User: The target is a bacterial PIG-L family deacetylase.

Target sequence: MTFVVVAAHPDDETISAGGRLLCLENPTIIHVTDGAPRNMLDAAEHGLATRDDYARARRAELTAALAIAGIGMERRRAIELVDQEASFHLAELAITLAEILREIRPDVVLTHPYEGGHPDHDATAFAVHAARGLLARAGDPVPALLEFASYHDKDGTMSVFDFLPCDDCEVQTIVLSGKERELKRRMIACFVTQQKTLAQFPIELERFRPAPPYDFTQPPHAGALFYERHDFGMPSAHWRALAREALETLGLSANNNRRFV

Starting nanobody, numbered sequentially along the chain: QVQLQESGGGLVQAGGSLRLSCAASERTSSIVAMGWFRQAPGREREFLAQIELDDDRTYYAESVKDRTTISRDNAKNTVYLEMNNLNADDTGIYFCAAVSFGLFLIPAVVKYWGQGTQVTVSS

Predicted complex (target, then binder):
């Protein structure tokens, strides 16, 4: 069985799946962005003078973390969009992912849910679903799609490792063993520039489900999205307009069913 | 190549119990979990239960967790499914499955299937 993980940022794969699946399955991991935004606040906090310096640091951290999981450079693909900018490249990202998936021919893809936690997470979810639609239209094999739990807004607070409700979605909660937690701690420690962010995520469990169908032209939930409460400069309505344009460009609008399970 | 052989199917009265077993032809380090799916007529295979082969952690589909138990006998390479309080909706073909993947939720991750055993629940 061939297994692929599509993650928006260096560390997302570790946050949500680092305790068990990465070591056990030795997947190919595709990163959509380099994790270095044009906003230099984080980079300057760590003494890094340029975005390129920060991107290089993020790449070195990722390499060290994935080596702990036994995932070498031959198992990695980088699309290298700028962090926080994946939403501006949705159609191109979907096409690129379809090409990579056509090459690898995975049985299963694991990625982000559409949940409003980060514009790049939602862009990644969009692009994987759209890529599967492109494969189906071409008569190519379509991988099964699973999601890892991440985070979203729930009544003004951060909900972590819970999925938005879905009636037909069986959730599997993996309670990590002591050995699996220790492995995950070692991986997390490699992301020295991300320690504040990573401290927000417990290491006791990881959650997965089959990806439900989504309408990416509608908000993932009612109320303000988590990324709207933070300084991303991306209103949900703007994100959805970009998704609508991408669906039209790809020829996937109006009658798309995103449920591929 | 691992072969899985189910047994214990057949006709069961409503309110009764099923007890299935699945013998694996050999041990292999590539298999990490075993478990059960079922398929009702005209429906897709649905996950029921899994057991991890390294530490016996178990997972159950939400719809059946209150009346279902999965267990194993490592010495016999055999996994068991017990389900109580059966009703007509439990009629279908029950498949043993083995995975090399750490999640069991969907048929696409299954590496080896048994041939299936029919369970029919009568009123």
């Amino acid at each position: 069985m061939t297994f692929v993980v599509v993650a928006a940022h260096p560390d997302d794969e570790t946050i949500s799946a680092g305790g068990r699946l990465l070591c056990l399955e030795n997947p190919t991991i595709i990163h959509v962005t380099d994790g270095a935004p044009r906003n230099m606040l984080d980079a300057a906090e760590h003494g890094l003078a340029t975005r390129d310096d920060y991107a290089r640091a993020r790449r070195a951290e990722l390499t060290a973390a994935l080596a702990i999981a036994g995932i070498g450079m031959e198992r990695r693909r980088a699309i290298e969009l700028v962090d926080q900018e994946a939403s501006f490249h949705l159609a191109e990202l979907a096409i690129t992912l379809a090409e990579i998936l056509r090459e690898i021919r995975p049985d299963v893809v694991l990625t982000h849910p559409y949940e409003g936690g980060h514009p790049d997470h939602d862009a990644t979810a969009f692009a994987v679903h759209a890529a599967r639609g492109l494969l189906a239209r071409a008569g190519d094999p379509v991988p099964a799609l699973l999601e890892f739990a991440s985070y979203h807004d729930k009544d003004g607070t951060m909900s972590v490792f819970d999925f938005l409700p879905c009636d037909d979605c069986e959730v599997q909660t993996i309670v990590l063993s002591g050995k699996e937690r220790e492995l995950k701690r070692r991986m997390i420690a490699c992301f020295v520039t991300q320690q504040k962010t990573l401290a927000q995520f417990p290491i006791e469990l990881e959650r997965f489900r089959p990806a439900p169908p989504y309408d990416f032209t509608q908000p993932p939930h009612a109320g303000a999205l988590f990324y709207e409460r933070h300084d991303f400069g991306m209103p949900s309505a703007h994100w959805r307009a970009l998704a609508r344009e991408a669906l039209e460009t790809l020829g996937l609008s109006a009658n798309n069913n995103r449920r591929f399970v | 190549q691992v072969q899985l052989q189910e047994s214990g199917g057949g006709l069961v009265q409503a309110g009764g119990s099923l007890r299935l077993s699945c013998a694996a032809s050999e041990r292999t380090s590539s298999i990490v979990a075993m478990g059960w799916f079922r398929q009702a007529p005209g429906r897709e295979r649905e996950f029921l239960a899994q057991i991890e082969l390294d530490d016996d952690r178990t997972y159950y589909a939400e719809s059946v967790k209150d009346r279902t138990t999965i267990s194993r006998d490592n010495a016999k390479n055999t996994v068991y499914l017990e389900m109580n309080n059966l009703n007509a909706d439990d009629t279908g073909i029950y498949f043993c499955a083995a995975v090399s993947f750490g999640l069991f939720l969907i048929p696409a991750v299954v590496k080896y299937w048994g041939q299936g055993t029919q369970v029919t629940v009568s009123s």

All structures and binding effects here are computed rather than measured, and may be mistaken.

The first design makes S100H, F101K, F104N and L105T in the binder's CDR3. S100 grazes the target's M1 and E25, F101 packs against M1, F3, E25 and L146, F104 hydrogen-bonds through its backbone to Q172, and L105 lies against E170, Q172, R209 and P210. Is this a stronger or weaker predicted binder than its parent, the starting nanobody?

Model: Much weaker, with no reliable binding pose. Making several greasy side chains polar at once may cost too much nonpolar contact, but no single mutation can be blamed.

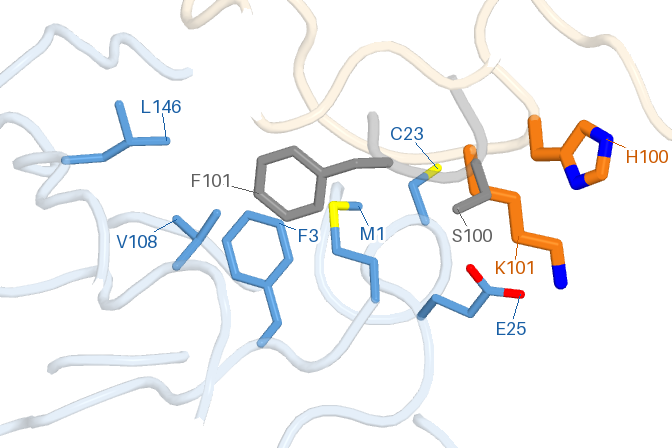
F101K and S100H near the target's M1, F3 and E25, with old side chains gray, new ones orange and target residues blue. Only one of the repeated predictions is pictured each time, with dashes for its possible hydrogen bonds; a bond that most other predictions lack is treated as absent in the text.

User: V32 in CDR1 rests on the target's L24. Might V32A be expected to bind more poorly?

Model: No, binding should be similar, and the parent stays. Alanine makes no lasting contact, so the touch on L24 seems dispensable.

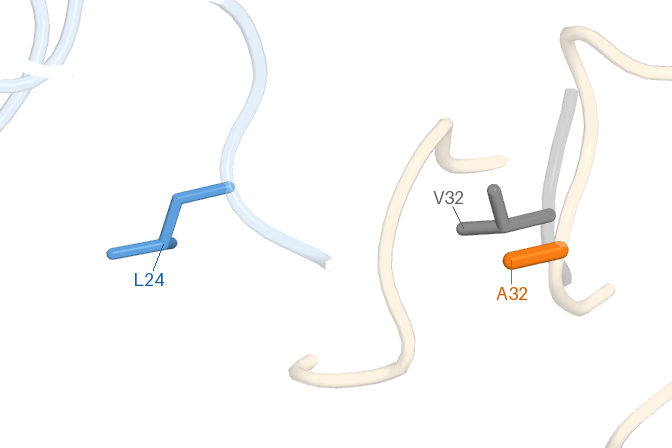
V32A beside the target's L24.

User: Next come E52Q, R57M and Y59F in CDR2, with I106W in CDR3. E52 and R57 form salt bridges to the target's R20 and E180, Y59 packs against Q172 and I174, and I106 against L146 and P210. How does this stack up in the predictions?

Model: Far behind the parent, without a dependable pose. Removing both bridging charges is a plausible cause, though the bulky tryptophan could also contribute.

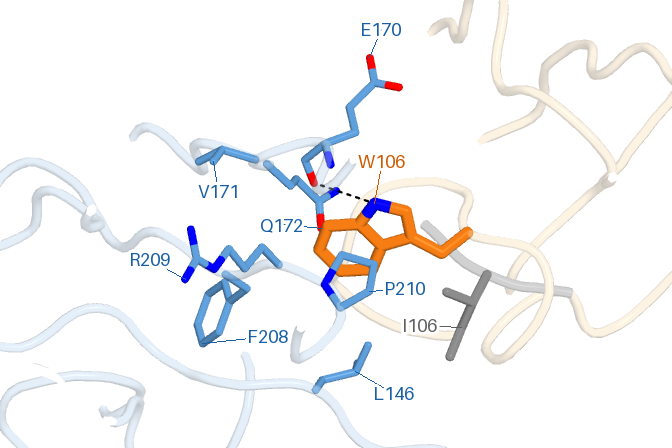
I106W near the target's L146, Q172 and P210.

User: Now F101N, L105F, A108E and V109A, all in CDR3. F101 sits on the target's M1, F3, E25 and L146, and L105 on Q172 and its neighbors, while A108 and V109 only brush A144 and V108. Would swapping to this design improve predicted binding?

Model: Yes, an improvement, and it becomes the parent. N101 packs against the target's F3, F105 against Q172 and E108 against A144, while A109 grazes M1 and F3. The binder's L103 trades Q172 and I174 for L24, S100 hydrogen-bonds to E25, and G102's backbone bond moves from E25 to R20. The loop may be better seated, but the credit belongs to the set.

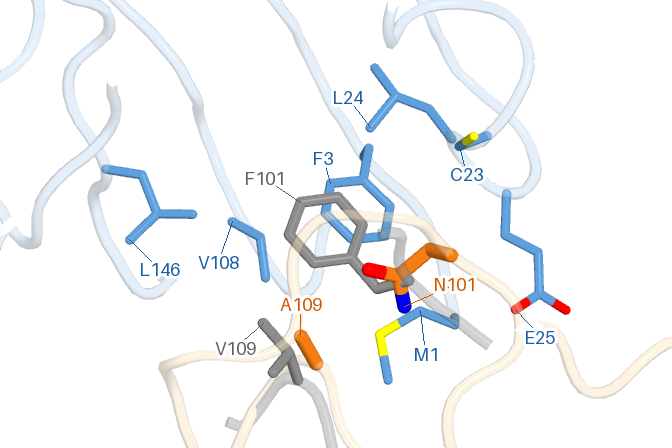
F101N and V109A near the target's M1, F3, L24 and E25.

User: Y59 lies against the target's I174. Is the forecast a gain, a loss or no change from Y59A?

Model: A large loss. Alanine only skims the target's Q172 and T173, and the binder's E46 ends up near the like-charged E170. The binder also loses the bond from G102 to R20 and a salt bridge from K111 to E25. The ring probably braces the whole arrangement.

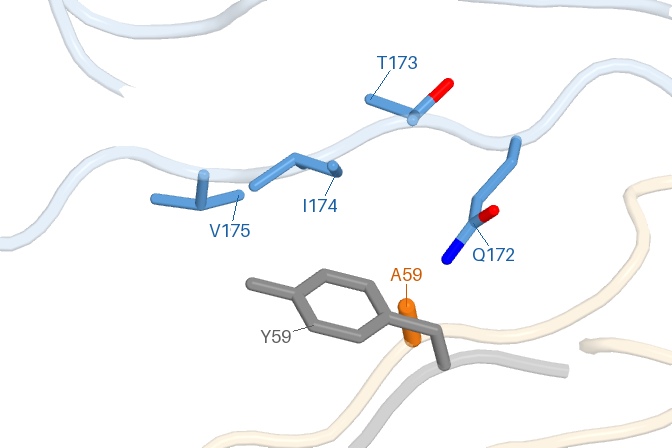
Y59A beside the target's Q172, T173 and I174.

User: L103 nestles among the target's F3, L24, L146 and F208. How is modelled binding affected by L103V?

Model: Negatively. Valine touches the target's R20, C23 and L24, with a backbone hydrogen bond to R20, and the binder's S100 and K111 lose their bonds to E25. It is probably too short to reach deep into the hydrophobic patch.

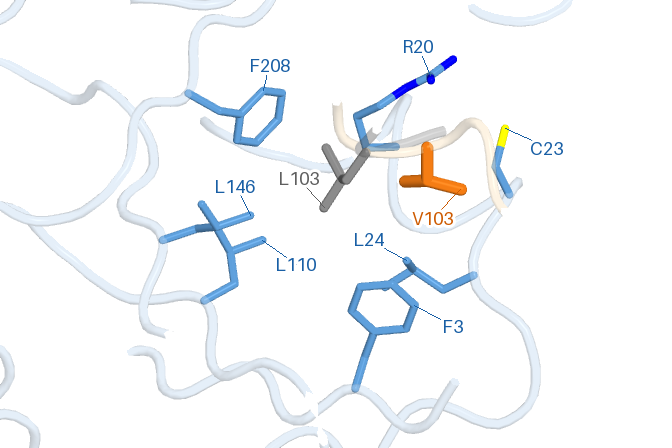
L103V among the target's F3, R20, L24 and F208.

User: Consider Y59T, G102Q, L103H and I106L together. Y59 contacts the target's I174, G102 bonds to R20, L103 fills that hydrophobic patch, and I106 touches V108 and L146. Stronger or weaker, as predicted?

Model: Far weaker, and no convincing pose emerges. Losing the tyrosine ring and putting polar histidine among hydrophobic residues are both suspects, but the effects can't be separated.

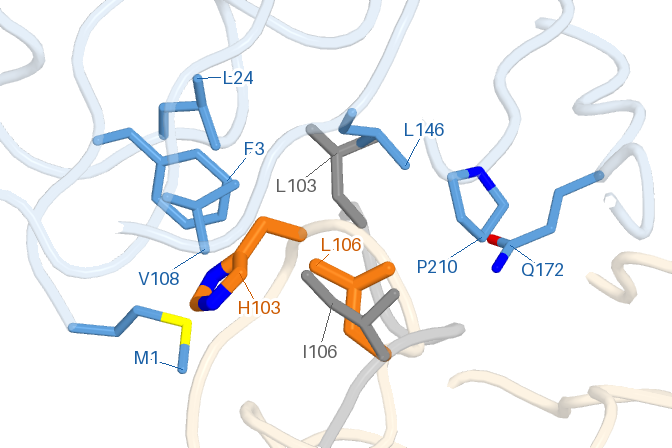
L103H and I106L near the target's F3, L24, V108 and L146.

User: R57 bridges to the target's E180, hydrogen-bonds to the V175 backbone and touches S177, while sitting near the like-charged R20. Might R57S be expected to bind more poorly?

Model: Yes, much poorer binding is expected, with no trustworthy pose. Serine has neither arginine's reach nor its charge, which apparently outweigh any repulsion from the target's R20.

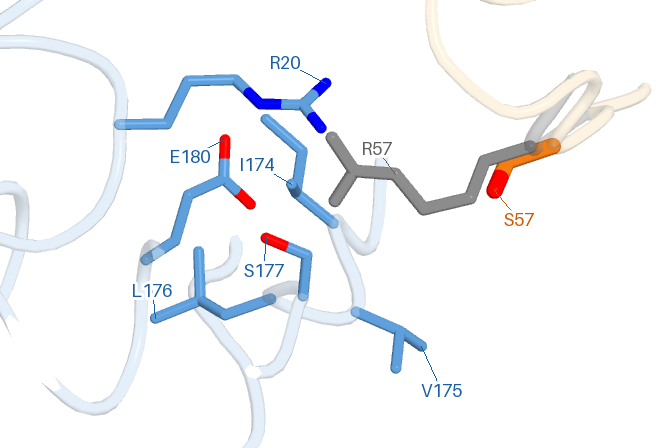
R57S near the target's R20, V175 and E180.

User: G102 hydrogen-bonds through its backbone to the target's R20. How does G102A compare with the parent in the model?

Model: Behind it. Alanine loses the bond and only grazes R20. The loop may need a backbone shape that glycine adopts more easily, or lack room for a methyl group.

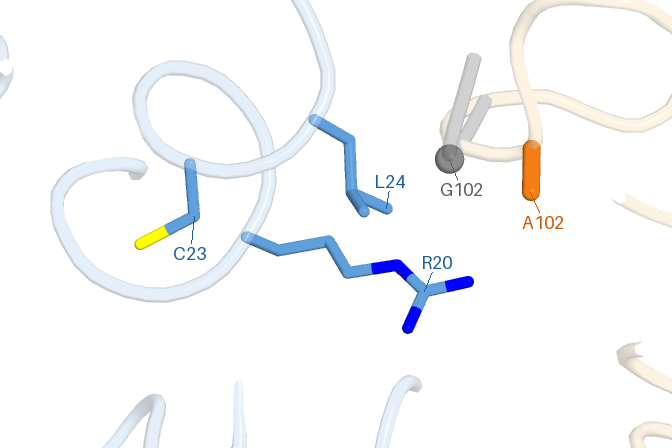
G102A beside the target's R20, C23 and L24.

User: I106 packs against the target's V108 and L146. Would I106W alone improve our predicted hit?

Model: No, a major setback. Tryptophan reaches the target's L146, Q172, R209 and P210, but the binder loses L103's contact with L146, E62's bond to E170 and K111's bridge to E25. The large ring likely pushes the binder out of position.

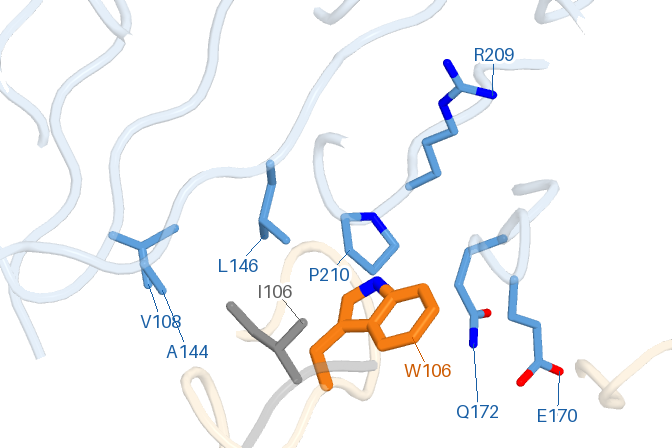
I106W among the target's V108, L146, Q172 and P210.

User: F104 now makes only glancing contact with the target's Q172. Gain, loss or no change predicted from F104S?

Model: A gain, making this the new parent. Serine has no steady target contact, and the binder's L103 leaves L146, so the contacts don't explain it. Perhaps a small polar residue suits a position where the ring has little to bury against.

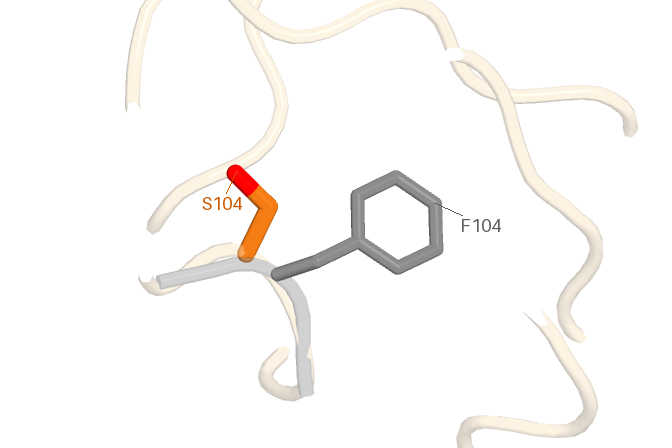
F104S, with no target residue close enough to draw.

User: V32 has no lasting target contact in this parent. What does V32I do to computed binding?

Model: Little, really, so the parent stands. Isoleucine reaches the target's C23, and the binder's L103 and S104 pick up L110 and L146. With alanine also neutral earlier, the position seems tolerant.

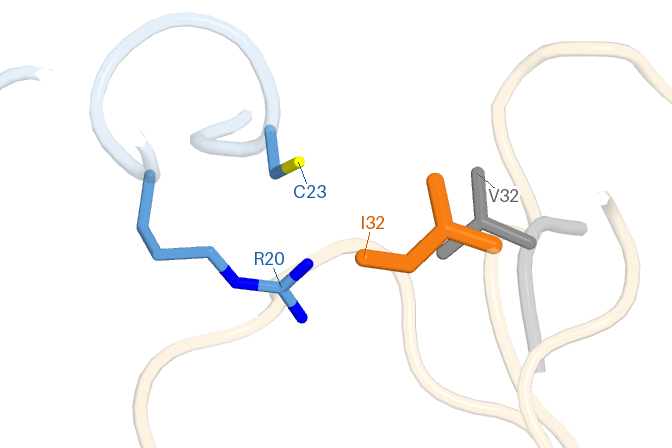
V32I near the target's R20 and C23.

User: Then V99S, S100N, F105G and E108A in CDR3. V99 has no steady contact, S100 hydrogen-bonds to the target's E25, F105 rests on Q172 and E108 on A144. Does the model make this stronger or weaker?

Model: Weaker. S99 stays clear of the target, N100 only brushes E25, G105 makes a backbone bond to Q172, and A108 skims A144 and its surroundings. The binder's K111 also loses its bridge. A looser hold on E25 and the missing ring may both matter.

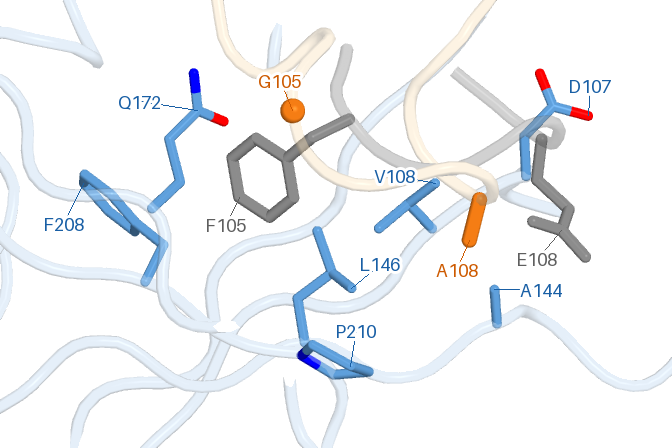
E108A and F105G near the target's A144, L146 and Q172.

User: D55 in CDR2 just brushes the target's S177. Might D55Y be expected to bind more poorly?

Model: Yes, poorer binding is expected. Tyrosine only grazes the target's K179, and the binder's L103 slips off F3. Aspartate's charge may suit the nearby lysine better, though no salt bridge supports that idea.

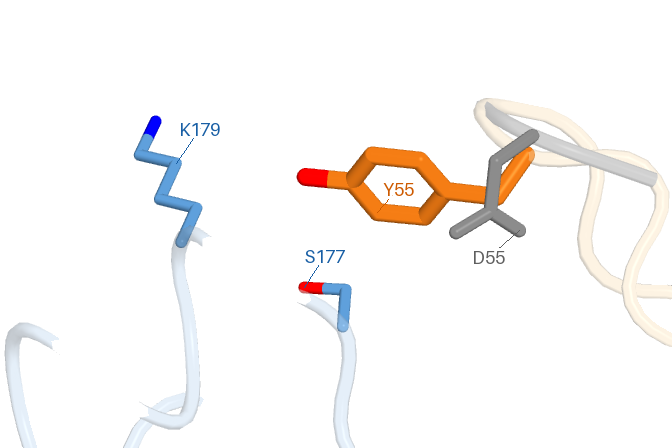
D55Y beside the target's S177 and K179.

User: V110 in CDR3 makes faint contact with the target's M1. Where does V110L stand against the parent on predicted binding?

Model: Far behind, with no credible pose. So slight a contact doesn't explain that; valine may instead support the loop's own shape.

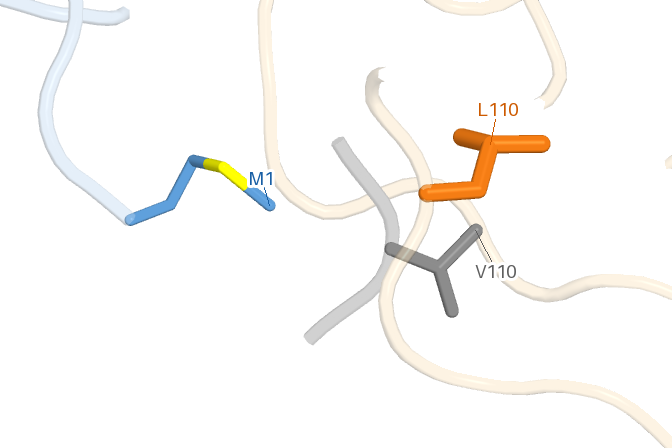
V110L near the target's M1.

User: V99, at the base of CDR3, has no steady target contact. Would V99S by itself improve predicted binding?

Model: Yes, an improvement, and it is carried forward. Serine makes no steady contact either, so the effect is presumably indirect, through the loop. The earlier loss in the design containing V99S therefore likely comes from its companion mutations.

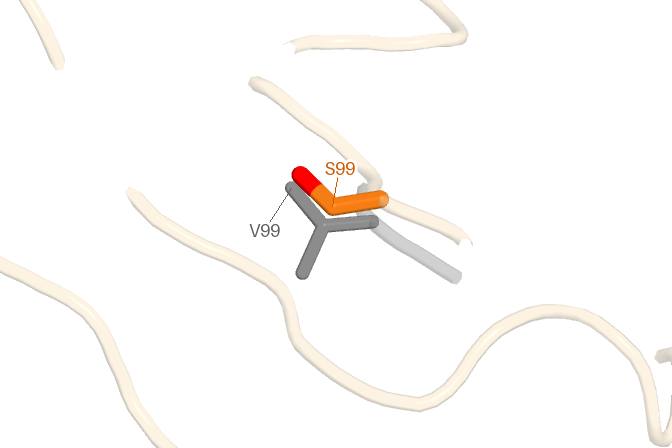
V99S, with no target residue near enough to show.

User: G102 still bonds through its backbone to the target's R20. Does the model give a gain, a loss or no change for G102S?

Model: A large loss. Serine forfeits the bond and merely brushes the target's R20 and C23. As with alanine, even a small side chain seems to disturb this part of the loop.

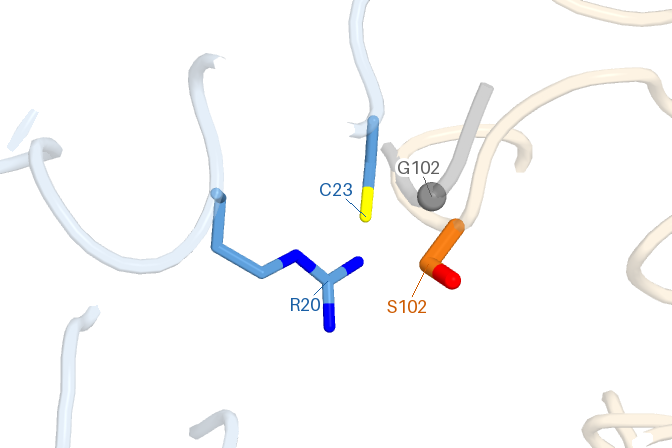
G102S beside the target's R20 and C23.

User: Which design is best overall, and what does this target want?

Model: The best carries V99S, F101N, F104S, L105F, A108E and V109A. It is predicted to bind far better than the start, with a confidently modelled interface.

Final sequence: QVQLQESGGGLVQAGGSLRLSCAASERTSSIVAMGWFRQAPGREREFLAQIELDDDRTYYAESVKDRTTISRDNAKNTVYLEMNNLNADDTGIYFCAASSNGLSFIPEAVKYWGQGTQVTVSS

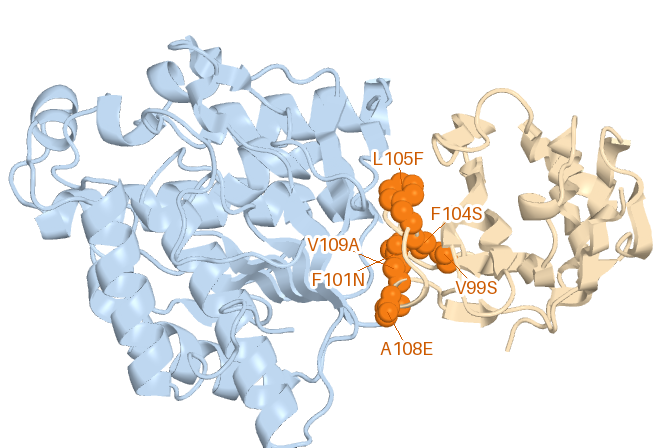
The final complex, with the target pale blue, the binder pale orange and the mutated side chains as orange spheres.

In CDR2, the predictions favor a long, positive R57 for the target's E180 and V175 backbone, and an aromatic Y59 over I174. The acidic E52 pairs with the target's R20, though it is never changed alone.

In CDR3, they favor glycine at 102 for the backbone bond to the target's R20, leucine at 103 for F3, L24 and F208, and a medium-sized hydrophobic I106 for V108, L146 and P210. The binder's S100 and K111 hold the target's E25, and the K111 bridge disappears in several weaker designs. Small, polar serine is preferred at 99 and 104, while N101, F105, E108 and A109 are supported only as a group.

Binder position 32 appears forgiving. The predictions argue against shrinking R57, Y59 or L103, adding a side chain at G102, or putting more bulk at D55, I106 or V110.